# Substitutions in a nanobody against a CinA-like protein

The target is the competence/damage-inducible protein CinA-like protein from Pseudomonadota: MLVTDAQLQQLATRVAAALSARAWRLVTAESLTGGQIAKVCTDIPGSSAWFDRAFVTYSPQAKQEMLGLSSELLERAGIVSEAVAAAMASAALARSQAEVSIAVTGVAGPGGGSAQTPVGTLCCAWMDRDRLAEKQPPQVETCHFNGDRDQVRRQSVQYSLARLLDILA

The starting binder is a nanobody (VHH): EVQLVESGGGLVKPGGSLRLSCAASGFISSSSIMFWFRQAPGKEREFVSAIGYDGDTNYADSVKGRFTISRDNAKNSLYLQMNSLRAEDTAVYYCVTRNVLGSEIFKYWGQGTLVTVSS

Backbone model:
Amino acid sequence: MLVTDAQLQQLATRVAAALSARAWRLVTAESLTGGQIAKVCTDIPGSSAWFDRAFVTYSPQAKQEMLGLSSELLERAGIVSEAVAAAMASAALARSQAEVSIAVTGVAGPGGGSAQTPVGTLCCAWMDRDRLAEKQPPQVETCHFNGDRDQVRRQSVQYSLARLLDILA
Amino acid sequence: EVQLVESGGGLVKPGGSLRLSCAASGFISSSSIMFWFRQAPGKEREFVSAIGYDGDTNYADSVKGRFTISRDNAKNSLYLQMNSLRAEDTAVYYCVTRNVLGSEIFKYWGQGTLVTVSS
Repeated sequence: MLVTDAQLQQLATRVAAALSARAWRLVTAESLTGGQIAKVCTDIPGSSAWFDRAFVTYSPQAKQEMLGLSSELLERAGIVSEAVAAAMASAALARSQAEVSIAVTGVAGPGGGSAQTPVGTLCCAWMDRDRLAEKQPPQVETCHFNGDRDQVRRQSVQYSLARLLDILA
Repeated sequence: EVQLVESGGGLVKPGGSLRLSCAASGFISSSSIMFWFRQAPGKEREFVSAIGYDGDTNYADSVKGRFTISRDNAKNSLYLQMNSLRAEDTAVYYCVTRNVLGSEIFKYWGQGTLVTVSS
């Protein structure tokens, strides 16, 4: 089933409620989604109370310049990796006034896939200030989605926000 | 540092109105977000409403259309106008400030003011 704008709006509304209940704000670091997580969140009126900022680090150089990721990390782990997603989540959190971060990197297609990271791959990370204070690493997951570029991006937005809800529960 | 004092609670009949106030002392940054939370007997604290320094607002579904949050940045004051009150709105209402100082986030809570909605 195709992920619809209405489903994303309903999910963002639930995220807003969960963050508001904690008096927390969200920061995002987005690659493959191009800012769509931030757009879906900020479509909700009043989102400035729970949404802080987004880093749209679409290119490898943007990840280095905006988030301070090293070229060594990007070369060693690959741009689409749990290690890079984790680094993006930590860096975004540190560069914000938010309590929790989402980072996404992946291959939306139709090109850019490989055997290890085929088209439809999402690497996602979540970090928060409580885990940071307890010296816990970011939570990371790798997903594989079907569909065209738009469907892969929408599923990435949906998954990242749905898992954030589970983490906030 | 920051102290929050709520006032305006009391006993009101269903369908009535109350206006809550919160006076903040201390420094409130331009990045601050102010909140109303409430806690009914035997239940967990729950979010009621939030307002940013720029006046952008957010409400829990249960209070939308009935409650209005506002703030006066010059007076460091927060308000909650509560209309069409229901028995389920009975709770201690807390003023909360999420204040940002440099890279640190601090959350301050008031002592609460009791609202009782009963015939």

The site on the target combines helix, loop and strand, mainly in Ser20 to Arg25, Pro45 to Trp50 and Ala94 to Glu99, together with Arg53 and Arg129. Numbering is sequential along each chain and follows no antibody scheme.

Each round makes substitutions in the best binder so far, called the parent. All structures, and all gains, losses and ties, are computed rather than measured.

## Round 1: Asp56 to Tyr

Asp56, in CDR2, lies against target Gly46 and Ser48 and hydrogen-bonds to the serine. Where it becomes Tyr, predicted affinity falls steeply. The variant has no reliable bound arrangement, perhaps because a bulky ring cannot replace a short acidic group so close to the target backbone.

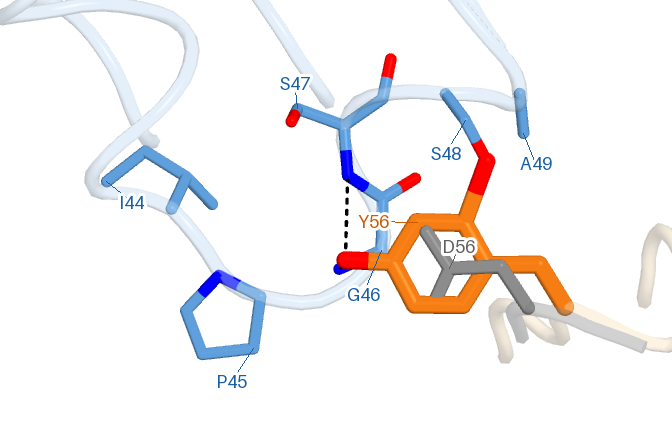
Asp56 to Tyr beside target Gly46, Ser47 and Ser48, with the old side chain gray, the new one orange and target residues blue. Here and below, any dashes link polar atoms that lie close in one sampled model; the text counts only contacts that most of the models share.

## Round 2: Asp54 to Ser

Asp54, also in CDR2, only grazes target Ser48. In terms of predicted binding, Ser makes the binder inferior to the parent. Ser54 holds no steady contact, and binder Asp56 loses its packing against target Gly46, suggesting that Asp54 helps position the loop.

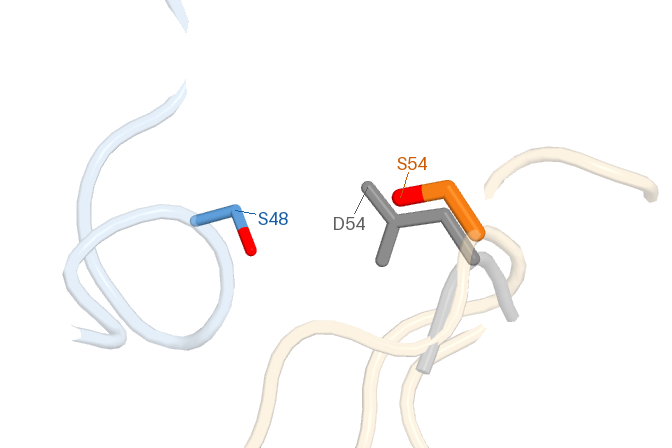
Asp54 to Ser near target Ser48.

## Round 3: Lys107 to Tyr

Lys107, in CDR3, rests on target Ala23 and forms a salt bridge with Glu99. The Tyr form is predicted to grip about as tightly, and the parent is retained. Tyr107 packs against and hydrogen-bonds to target Glu99, while binder Ser31 gains a hydrogen bond to target Gln97. These contacts may offset the lost salt bridge.

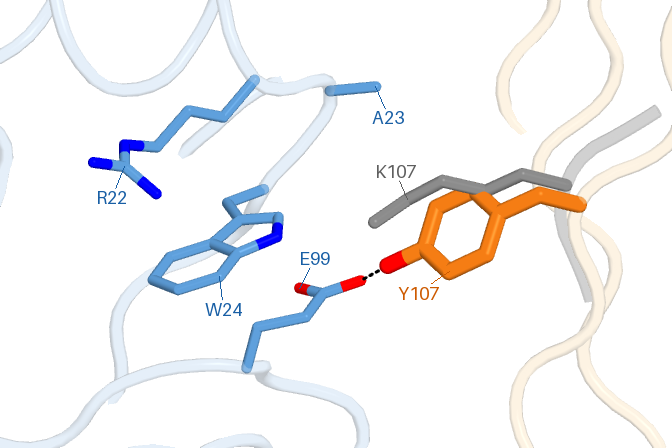
Lys107 to Tyr near target Ala23 and Glu99.

## Round 4: Ile33 to Tyr

Ile33, in CDR1, sits against target Arg25 and Ala49. The change to Tyr hurts modelled binding severely. No dependable complex emerges, possibly because the space that holds isoleucine cannot take a longer aromatic side chain.

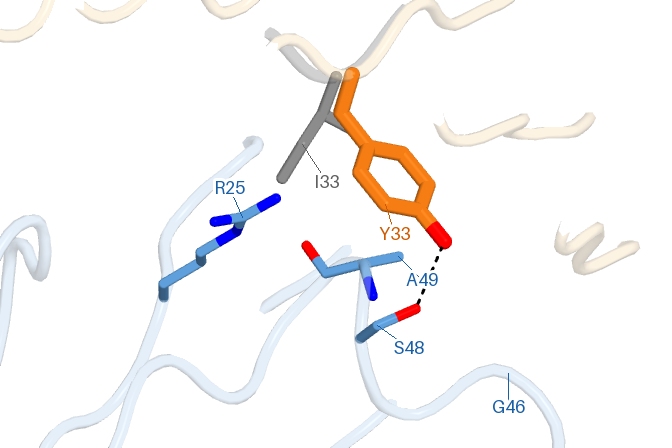
Ile33 to Tyr beside target Arg25 and Ala49.

## Round 5: Asp56 to His and Ser103 to Asp

Asp56 contacts target Gly46 and Ser48, while Ser103, in CDR3, brushes target Arg129. Where both substitutions are made, computed affinity drops sharply. The binder cannot be placed with confidence. A poor fit for a ring at position 56 would agree with round 1, but the two effects cannot be separated.

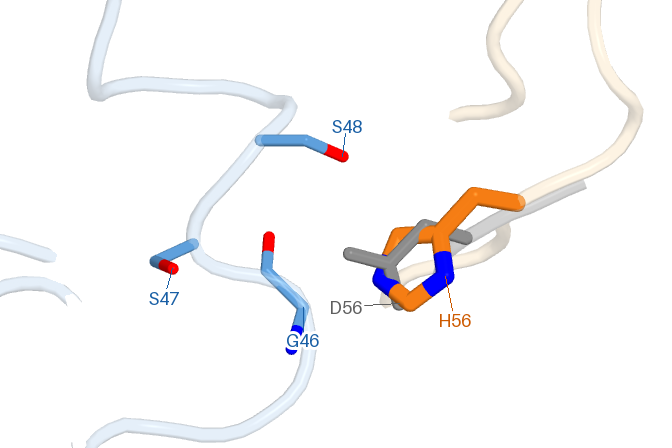
Asp56 to His beside target Gly46, Ser47 and Ser48.

## Round 6: Arg98 to His

Arg98, in CDR3, hydrogen-bonds to the target backbone at Ala23 and Gln97 and forms a salt bridge with Glu99. It also lies against target Arg25 despite their like charges. For target binding, His is expected to leave the binder far inferior to the parent. Its placement is uncertain, and the shorter, mostly neutral histidine probably cannot span these partners.

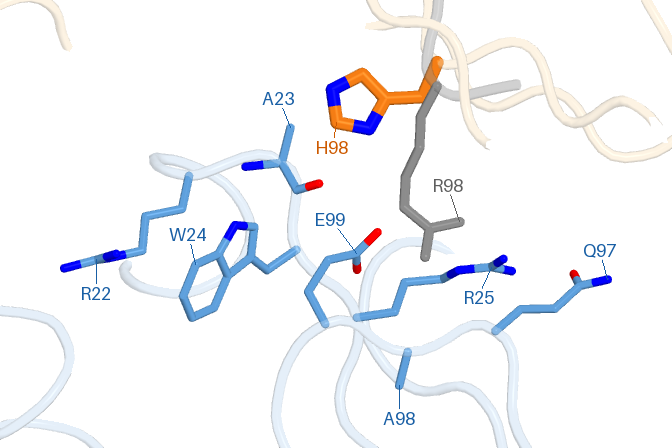
Arg98 to His among target Ala23, Arg25, Gln97 and Glu99.

## Round 7: Asn58 to Glu

Asn58, in CDR2, hydrogen-bonds to target Ser20. The Glu form is predicted to grip less tightly. Glu58 loses that bond and only skims target Ser20, Pro45 and Gly46, so the shorter, neutral amide appears better matched to the serine.

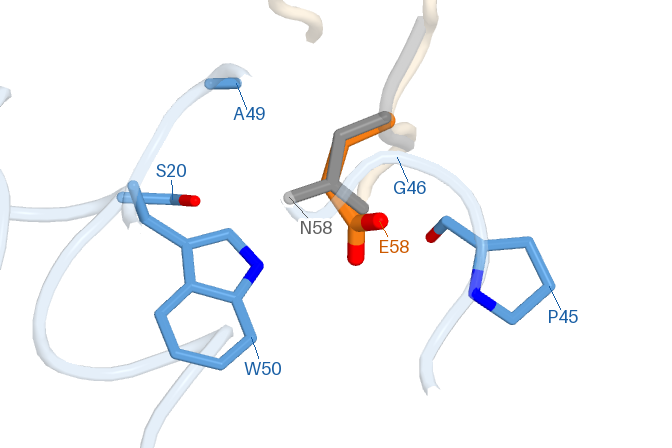
Asn58 to Glu near target Ser20, Pro45 and Gly46.

## Round 8: Arg98 to Lys and Val100 to Ile

Arg98 links target Ala23, Gln97 and Glu99, and Val100, nearby in CDR3, leans on Gln97. The paired change greatly hurts predicted binding, leaving no well-defined complex. Lysine keeps the charge but lacks arginine's broad array of hydrogen-bond donors. That may explain the loss, although the larger Ile100 could contribute.

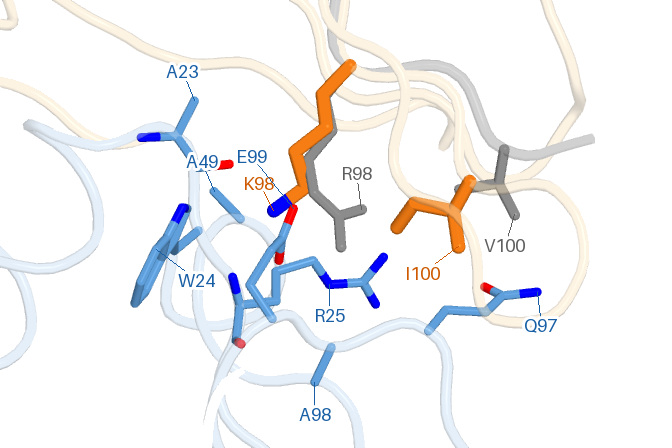
Arg98 to Lys and Val100 to Ile, overlaid on the parent's pose, near target Ala23, Arg25, Gln97 and Glu99.

## Round 9: Ser31 to Ile

Ser31, in CDR1, makes marginal contact with target Arg25 and Gln97. Where Ile replaces it, modelled affinity plunges. No reliable binding geometry results. A branched, nonpolar group may crowd this polar edge of the site.

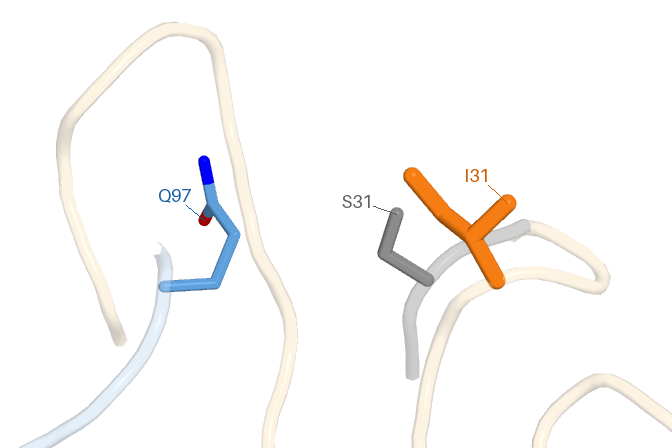
Ser31 to Ile near target Gln97.

## Round 10: Arg98 to Asn

Arg98 pairs with target Glu99 and bonds to the backbone of two target loops. In predicted binding, Asn makes the binder far inferior to the parent. The new contacts cannot be assigned, but asparagine is uncharged and probably too short to bridge the loops.

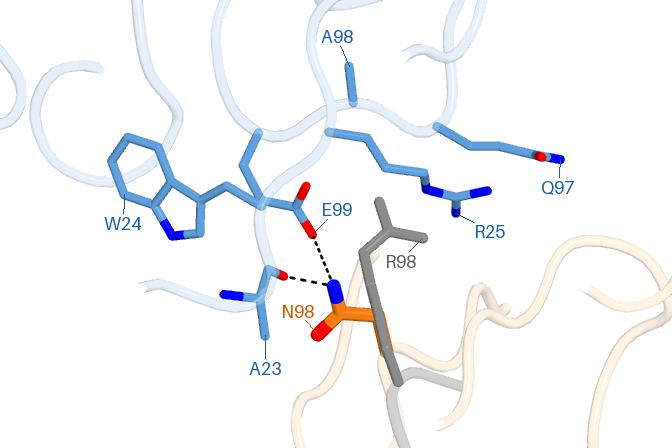
Arg98 to Asn among target Ala23, Arg25, Gln97 and Glu99.

## Round 11: Phe35 to Tyr and Thr57 to Lys

Phe35, in CDR1, rests on target Ala23, while Thr57, in CDR2, lightly touches target Pro45 and Gly46. The doubly substituted form is predicted to grip more tightly and becomes the parent.

Tyr35 stays on target Ala23, and Lys57 just reaches target Gly46. The new hydrogen bonds arise elsewhere, from binder Ser31 to target Gln97 and from binder Asp56 to the backbone of target Ser48. The loops may therefore seat better, though neither substitution can be credited alone.

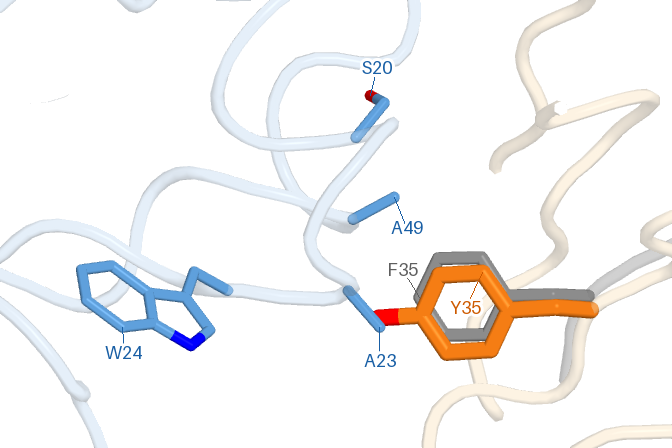
Phe35 to Tyr near target Ser20, Ala23, Trp24 and Ala49.

## Round 12: Ser31 to Lys

Ser31 now hydrogen-bonds to target Gln97. The change to Lys badly hurts computed binding. Lys31 gives up that bond and merely grazes target Arg25. Binder Asp56 loses its packing on target Gly46 and its bond to the Ser48 backbone, and binder Arg98 loses its bond to target Ala23. As with Ile, excess size is a plausible cause, here perhaps compounded by repulsion from Arg25.

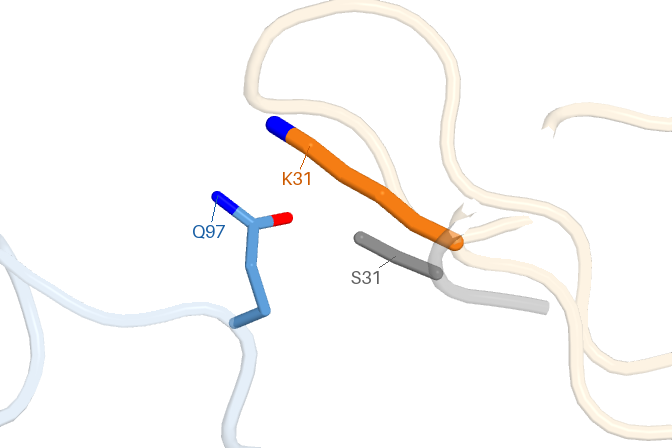
Ser31 to Lys near target Gln97.

## Round 13: Ala50 to Val and Arg98 to Met

Ala50, in CDR2, scarcely meets target Ala49, while Arg98 engages target Ala23, Arg25, Gln97 and Glu99. Where both are replaced, predicted affinity falls far, and no trustworthy arrangement remains. Methionine cannot reproduce arginine's polar bonds, which fits the other losses at position 98, but Val50 may share responsibility.

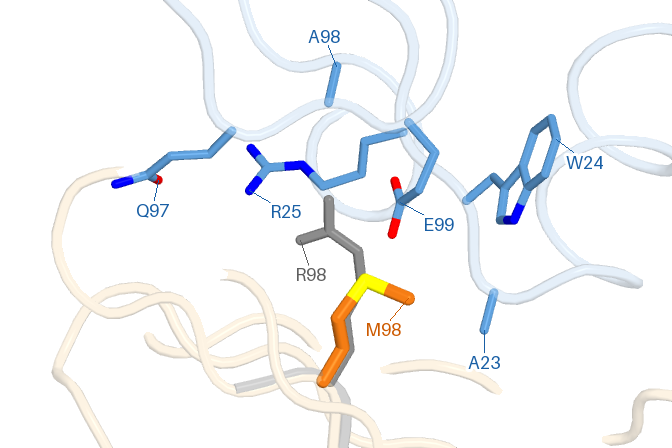
Arg98 to Met, overlaid on the parent's pose, among target Ala23, Arg25, Gln97 and Glu99.

## Round 14: Val100 to Thr

Val100 lies against target Gln97. In terms of binding, Thr is expected to make the binder superior to the parent, and it is carried forward. Thr100 keeps the contact, the backbone of binder Gly102 gains a hydrogen bond to Gln97, and binder framework residue Phe37 now meets target Ala23. Threonine resembles valine in shape, and its hydroxyl may better suit these polar surroundings.

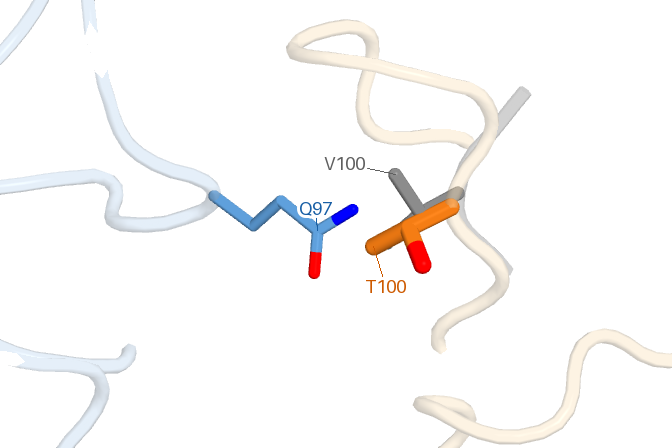
Val100 to Thr beside target Gln97.

## Round 15: Ser103 to Tyr

Ser103 now hydrogen-bonds through its backbone to target Arg129. The Tyr form is predicted to grip more tightly and is kept. Tyr103 preserves that bond and adds packing against target Arg95 and Ser96, so the ring probably helps by covering surface that serine cannot reach.

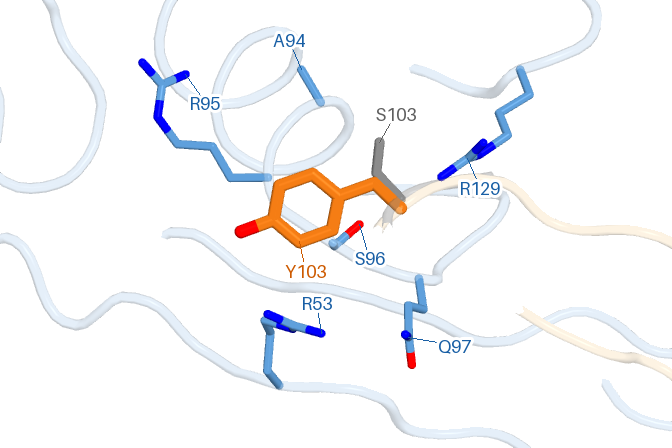
Ser103 to Tyr near target Arg95, Ser96 and Arg129.

## The resulting design

The best design combines Phe35 to Tyr, Thr57 to Lys, Val100 to Thr and Ser103 to Tyr: EVQLVESGGGLVKPGGSLRLSCAASGFISSSSIMYWFRQAPGKEREFVSAIGYDGDKNYADSVKGRFTISRDNAKNSLYLQMNSLRAEDTAVYYCVTRNTLGYEIFKYWGQGTLVTVSS

It is predicted to bind far better than the starting nanobody, and its interface is modelled with confidence.

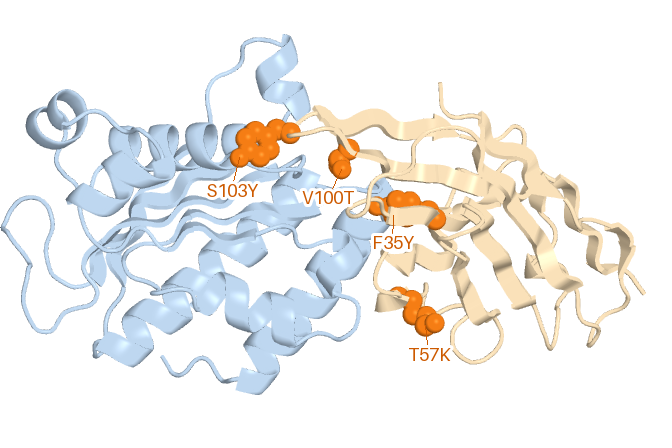
The whole complex, with the target pale blue, the binder pale orange and side chains that differ from the start as orange spheres.

## What the predictions favor

The predictions favor an arginine at binder position 98, where it ties the target backbone at Ala23 and Gln97 to a salt bridge with Glu99. Elsewhere in CDR3, they prefer a small polar Thr100 against target Gln97 and an aromatic Tyr103 over target Arg95 and Ser96, with Ile105 packing alongside. Position 107 can engage target Glu99 through either Lys or Tyr.

In CDR1 and CDR2, the favored residues are a small Ser31, an aliphatic Ile33, and short hydrogen-bonding side chains at Asp56 and Asn58, with Asp54 apparently in support. Tyr35 and Lys57 are favored as a pair. Framework Phe37 and Phe47, never varied, cover target Ser20, Ala21 and Ala23.

The predictions argue against replacing binder Arg98, enlarging Ser31, placing rings at 33 or 56, or introducing Ser at 54 or Glu at 58. The gains come from keeping the existing polar network and adding contacts around it.